# Side-chain changes in a nanobody against acylphosphatase

The target is an acylphosphatase from Pirellulaceae.

Target sequence: MSAPTTAKQYEVYYSGRVQGVGFRANARHISRRYVVTGFVRNLPDGRVHLLAEGEKEHVEQFLADIADSMAGNITAAHQSTAPASGKYVAFSIA

Starting nanobody, numbered sequentially rather than by an antibody scheme: QVQLQESGGGLVQAGGSLRLSCAASGRTEGIYMMGWFRQAPGKEREFVAAILLSDGSTNYADSVKGRFTISRDNAKNTVYLQMNSLKPEDTAVYYCAAVADGYDGNDDVYWGQGTQVTVSS

Co-folded model of the target and the binder:
Amino acid sequence: MSAPTTAKQYEVYYSGRVQGVGFRANARHISRRYVVTGFVRNLPDGRVHLLAEGEKEHVEQFLADIADSMAGNITAAHQSTAPASGKYVAFSIA
Amino acid sequence: QVQLQESGGGLVQAGGSLRLSCAASGRTEGIYMMGWFRQAPGKEREFVAAILLSDGSTNYADSVKGRFTISRDNAKNTVYLQMNSLKPEDTAVYYCAAVADGYDGNDDVYWGQGTQVTVSS
Repeated sequence: MSAPTTAKQYEVYYSGRVQGVGFRANARHISRRYVVTGFVRNLPDGRVHLLAEGEKEHVEQFLADIADSMAGNITAAHQSTAPASGKYVAFSIA
Repeated sequence: QVQLQESGGGLVQAGGSLRLSCAASGRTEGIYMMGWFRQAPGKEREFVAAILLSDGSTNYADSVKGRFTISRDNAKNTVYLQMNSLKPEDTAVYYCAAVADGYDGNDDVYWGQGTQVTVSS
């Protein structure tokens, strides 16, 4: 019954041709259209790790825009959700 | 290169209202988002509200939704936080934050000095 439907944390792990192709820069550019915070970073195993917080509908549209723009590169995305932490100030490349 | 000046804090009775202001000066042209965070004694700083300067889209922490409203005056590079129906748990130092495009695509985050809000019961 705590933080209900308005502020969420989405965590996504992207697989595919996602590193070295401008994925992180693209995600950051898209983030400027939404009130979202968090980060996007490359992982040593070749995946991209993204965490985004904001209003549920805004974050979902943000993630949909990333999926649309990188559709030719993403082979898998593993997503989970939690209540927003409220600790992030911006959406940054990490 | 960006300076933020908060104002409007103070002591208020529960149920009352305050309006915080945050004026940005300096190299403000790259700022795309501004917002408010707060930190109560013994607690971590937490998000309160943010506004996108391009289209005015907002986001609020669940604890303040319906009571606080963030707004902007782009001509003055100023954002406001109208705080209504204040509760003792809103007592905190309120910090303005501004997020700007940094050089080479990194974000720069700027903070104000903070303004104390104290809500007595």

All structures and binding outcomes here are computed predictions, not measurements.

## 1. V109→Y

The V109→Y variant is dropped, as it is predicted to bind the target far worse. In the starting design, V109 of the binder's CDR3 loop rests against target V89. With tyrosine, no reliable binding pose emerges, which suggests that this hydrophobic contact has little room for a large ring.

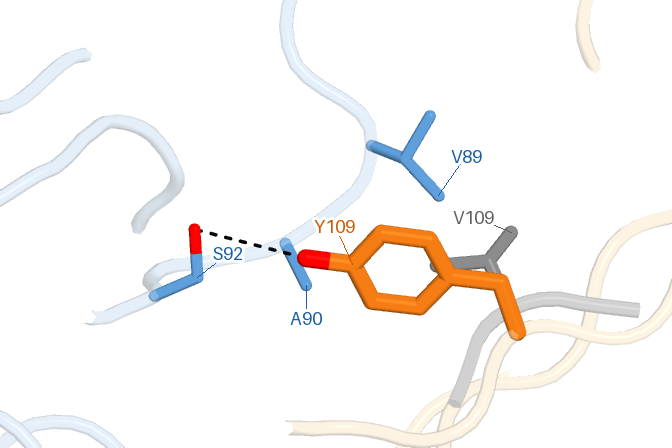
V109→Y beside target V89, A90 and S92, with the old side chain gray, the new one orange and target residues blue. Here and below, any dashes link polar atoms that lie close in one sampled model; the discussion ignores those that don't recur across predictions.

## 2. M33→F + D101→L

As a variant of the working design, still the starting sequence, M33→F + D101→L is predicted to be a much weaker binder. M33 in CDR1 originally contacts target V35, while D101 in CDR3 forms salt bridges with target R28 and R32. The variant cannot be placed with confidence. Leucine cannot pair with those charges, but either change could be responsible.

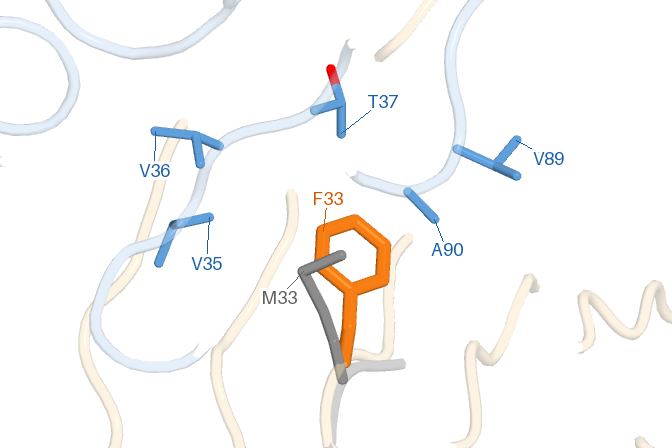
M33→F with target V35, V36, T37, V89 and A90.

## 3. M33→I

Following M33→I, the modelled complex shows severely impaired binding. Isoleucine keeps the position hydrophobic, yet the binder's placement becomes uncertain. Flexible, unbranched methionine may fit against target V35 in a way that a stiffer side chain cannot.

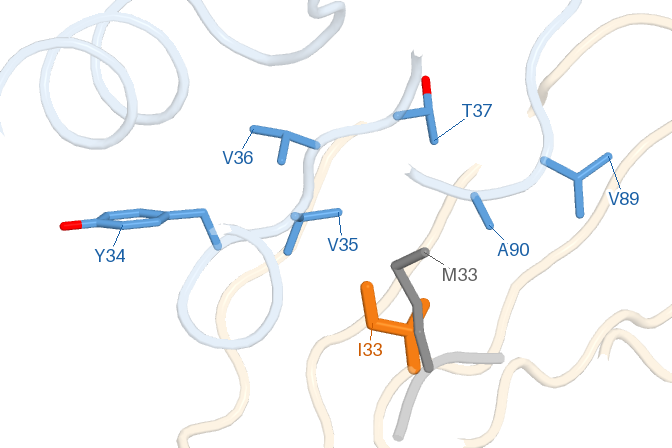
M33→I with target Y34 to T37, V89 and A90.

## 4. S57→I

The S57→I variant, set against the working design, is a far weaker binder in the prediction. S57 in CDR2 only grazes target V35, and isoleucine yields no dependable pose. So marginal an original contact does not explain the size of the loss.

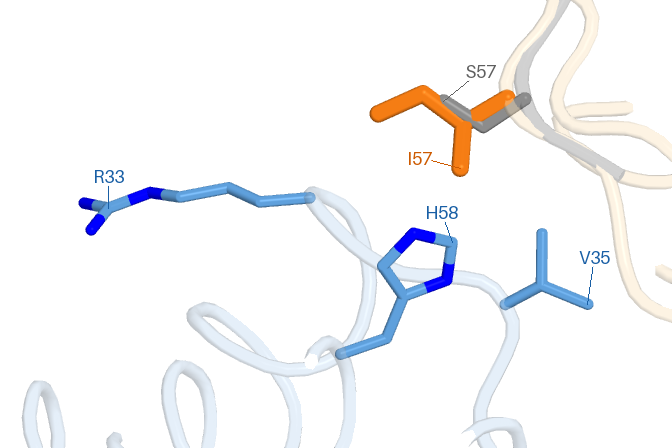
S57→I near target R33, V35 and H58.

## 5. L52→I + S57→A

The binder carrying L52→I + S57→A greatly underperforms the working design in computed binding. Before these CDR2 changes, L52 lies against target Y34 and S57 brushes target V35; afterwards, the arrangement is unresolved. Leucine's shape may matter beside the aromatic residue, although the two changes are not separated.

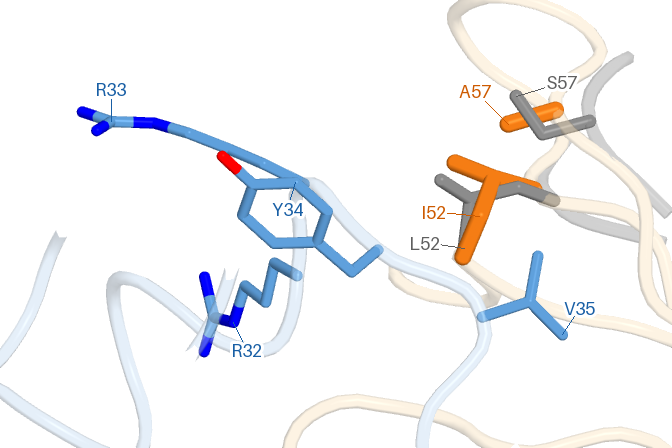
L52→I + S57→A with target R32, R33, Y34 and V35.

## 6. N106→E + D107→T

With N106→E + D107→T, interaction with the target is expected to be strongly favoured, and this variant becomes the working design. In CDR3, N106 hardly reaches target R28, whereas E106 hydrogen-bonds to it through the binder's backbone. D107 has a salt bridge with target R28 and a contact with A90; T107 instead hydrogen-bonds to R28 and to the backbone of target F91.

Threonine may tie the loop to both target segments while glutamate keeps a negative charge near the arginine. Neither change can be credited alone.

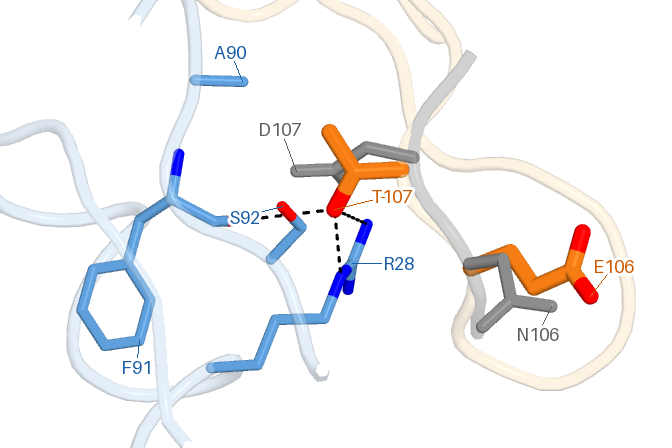
N106→E + D107→T with target R28, A90, F91 and S92.

## 7. D101→Y + G105→W

The D101→Y + G105→W variant is discarded, with far worse predicted binding. Tyrosine removes the charge that pairs D101 with target R28 and R32, and tryptophan replaces a glycine whose backbone bonds to R28. No trustworthy pose results. Lost charge pairing and crowding in CDR3 are both plausible causes.

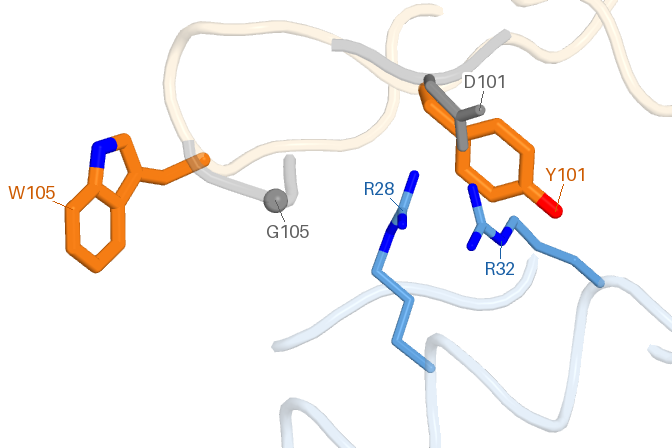
D101→Y + G105→W laid onto the earlier design's pose, with target R28 and R32.

## 8. G105→D

As a variant of the working design, G105→D is predicted to be a stronger binder and is carried forward. The backbone hydrogen bond from position 105 to target R28 persists. Elsewhere, binder T107 gains contact with target S92, and binder D62 loses contact with target T6. Aspartate forms no salt bridge here, so it may help by restraining the loop or by adding negative charge near a positive patch.

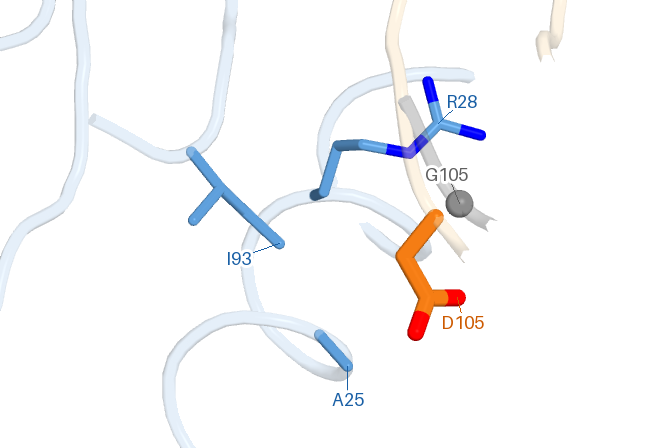
G105→D with target A25, R28 and I93.

## 9. T58→S + T107→V

Following T58→S + T107→V, the complex shows essentially unchanged predicted binding, and the changes are not adopted. Position 58 in CDR2 stays at the fringe of the interface. V107 gives up threonine's hydrogen bonds to target R28 and F91, but keeps the contact with S92 and adds A90. Binder Y32 gains a hydrogen bond to target R28, and binder D62 meets target T6 again. These gains may offset the missing hydroxyl.

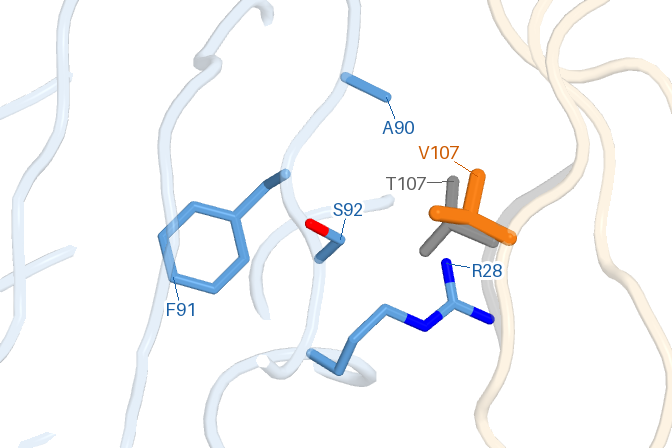
T107→V with target R28, A90, F91 and S92.

## 10. T107→S

Set against the working design, the T107→S variant is modelled as a weaker binder. Serine retains the hydrogen bonds to target R28 and F91 but loses the packing against S92, while binder D62 regains target T6. Together with the tolerance of valine in step 9, this suggests that threonine's branched shape contributes something its hydroxyl cannot supply.

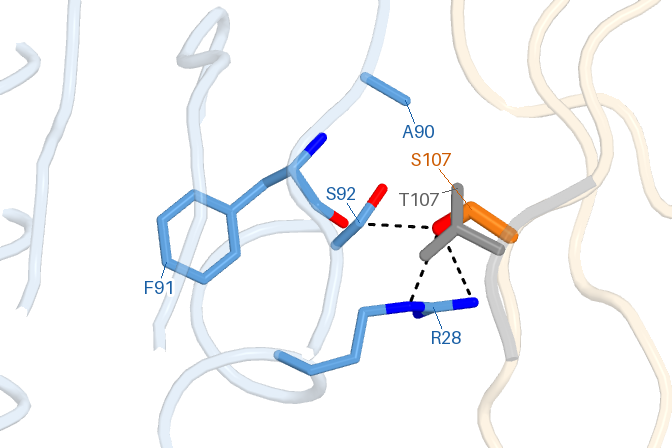
T107→S with target R28, A90, F91 and S92.

## 11. E106→P

The binder carrying E106→P falls far short of the working design in predicted binding. Proline preserves the backbone bond to target R28 and adds packing against R28 and I93. However, binder F37 loses contact with target Y88, and binder T107 with target S92. The rigid ring may distort the loop, and removing a negative charge near the arginine may add to the cost.

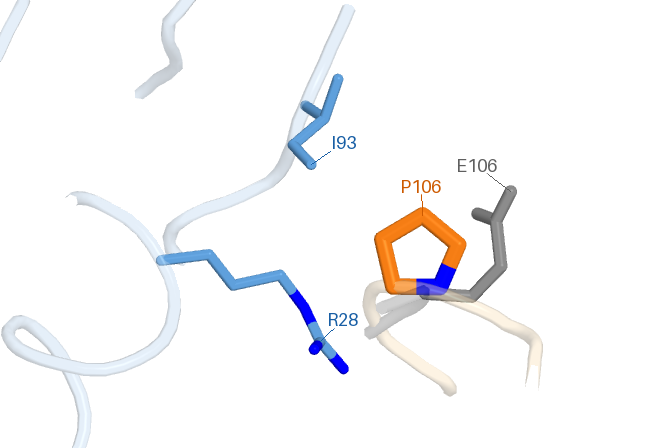
E106→P with target R28 and I93.

## 12. S57→K + N59→T

With S57→K + N59→T, interaction with the target is expected to be disfavoured. In CDR2, K57 now lies against target H58. T59 keeps the contact with target V35, exchanges G54 for E55 and hydrogen-bonds to H58, while binder L52 also reaches V35. These added contacts do not account for the decline.

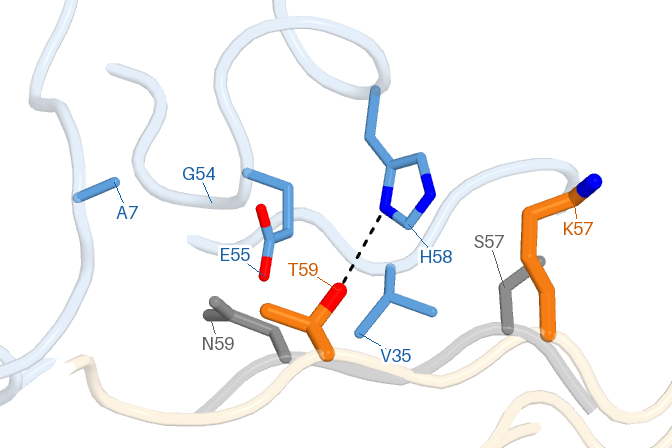
S57→K + N59→T with target A7, V35, G54, E55 and H58.

## 13. Y32→F + T58→A

The Y32→F + T58→A variant is set aside because its computed binding is worse. In CDR1, F32 sits against target R32 as tyrosine does. Binder position 58 remains peripheral, and binder D62 recovers its contact with target T6. Each change removes a hydroxyl, but the contacts reveal no clear cause.

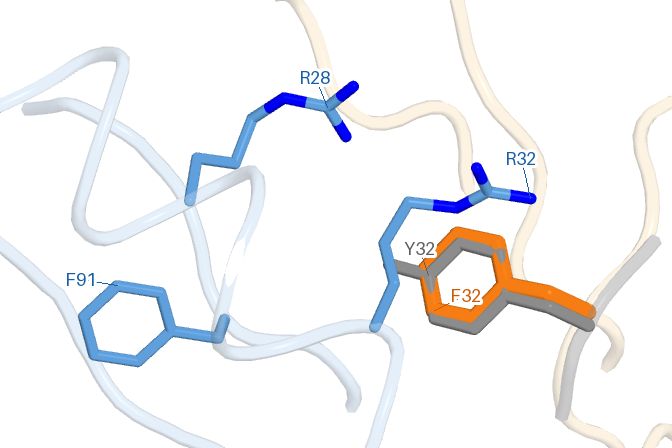
Y32→F with target R28, R32 and F91.

## 14. D101→G

As a variant of the working design, D101→G is a weaker binder in the prediction. Glycine loses the salt bridges with target R28 and R32, and the CDR3 contacts rearrange. The backbone of binder D105 switches from R28 to R32, that of binder G102 also bonds to R32, and binder Y103 meets target H29. Binder T107 loses its bond to R28 and its contact with target S92. The aspartate thus appears both to pair with the arginines and to hold the loop in register.

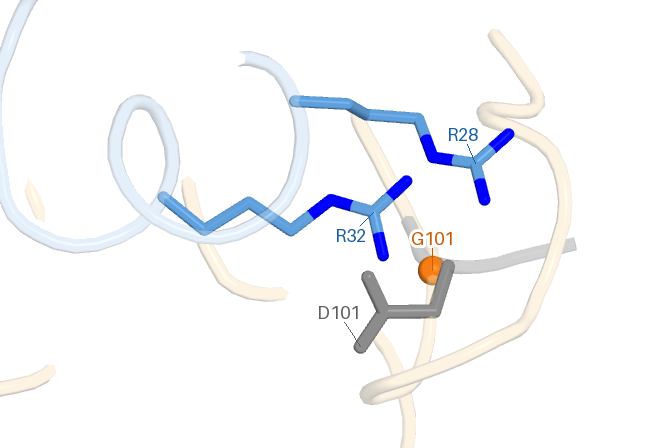
D101→G with target R28 and R32.

## 15. V99→Y

Following V99→Y, the modelled complex shows sharply impaired binding. V99 in CDR3 nestles against target A90, and tyrosine leaves the binder without a credible pose. As at binder position 109, an aromatic ring is probably too large for a site that suits valine.

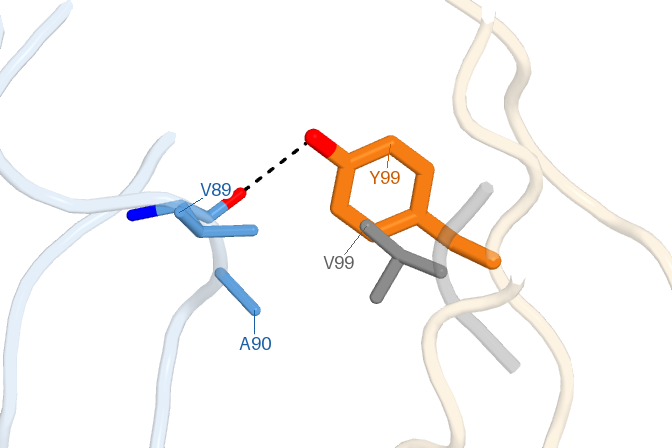
V99→Y with target V89 and A90.

## 16. Y32→I + E106→F

The Y32→I + E106→F variant, set against the working design, is predicted to bind much more weakly. It removes the ring resting on target R32 and replaces the acidic residue whose backbone bonds to target R28. Its pose is uncertain. Purely hydrophobic replacements may suit this charged patch poorly, though their separate effects are unknown.

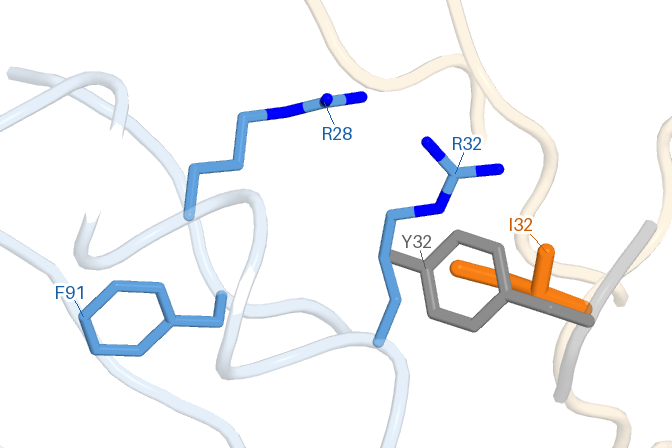
Y32→I with target R28, R32 and F91.

## 17. L52→D + N59→F

The binder carrying L52→D + N59→F underperforms the working design in computed binding by a wide margin. Beforehand, L52 contacts target R33 and Y34, and N59 contacts target V35 and G54; the variant has no reliable placement. Aspartate may sacrifice hydrophobic packing, phenylalanine may crowd its site, or both.

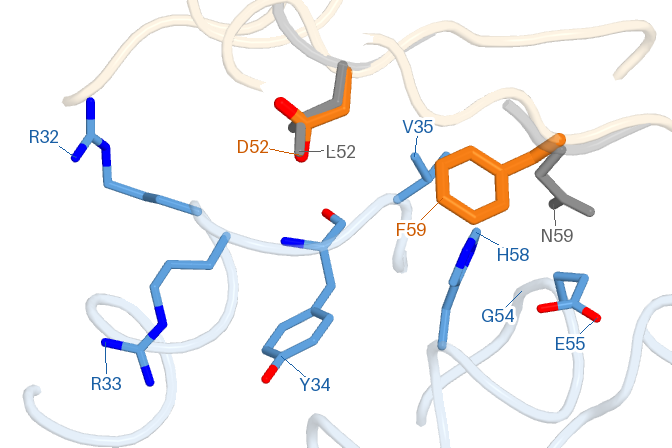
L52→D + N59→F laid onto the earlier design's pose, with target R32 to V35, G54, E55 and H58.

## The resulting design and what the target favours

The best design comes from step 8 and carries G105→D + N106→E + D107→T. It has a confidently modelled interface and is predicted to bind far better than the start.

Final sequence: QVQLQESGGGLVQAGGSLRLSCAASGRTEGIYMMGWFRQAPGKEREFVAAILLSDGSTNYADSVKGRFTISRDNAKNTVYLQMNSLKPEDTAVYYCAAVADGYDDETDVYWGQGTQVTVSS

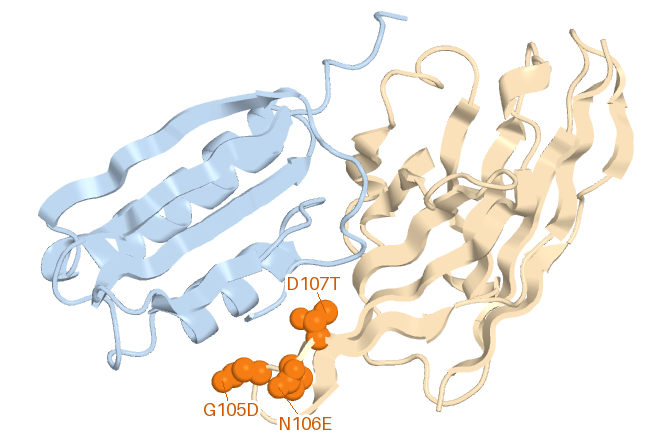
The whole final complex, with the target pale blue, the binder pale orange and side chains that differ from the start as orange spheres.

The predictions favour an acidic CDR3 facing target R28 and R32. Binder D101 supplies the salt bridges, D105 and E106 bond to R28 through their backbones, and Y32 of CDR1 lays its ring against R32. Binder position 107 does best with a small branched side chain that reaches target S92: threonine serves, valine is comparable alongside T58→S, and serine falls short.

Around target V89 and A90, the predictions favour compact valines at binder positions 99 and 109. Framework F37, F47 and W111 also contact the target's G86 to V89 stretch, though no step varies them. Along target R33 to V35, the preferred binder residues remain M33, L52, S57 and N59, with L52 and N59 examined only in paired changes.

The predictions argue against tyrosine at binder position 99 or 109, isoleucine at 33 or 57, proline at 106 and loss of the acid at 101. Extra contacts alone are a poor guide, since several variants gain them and are still predicted to bind worse.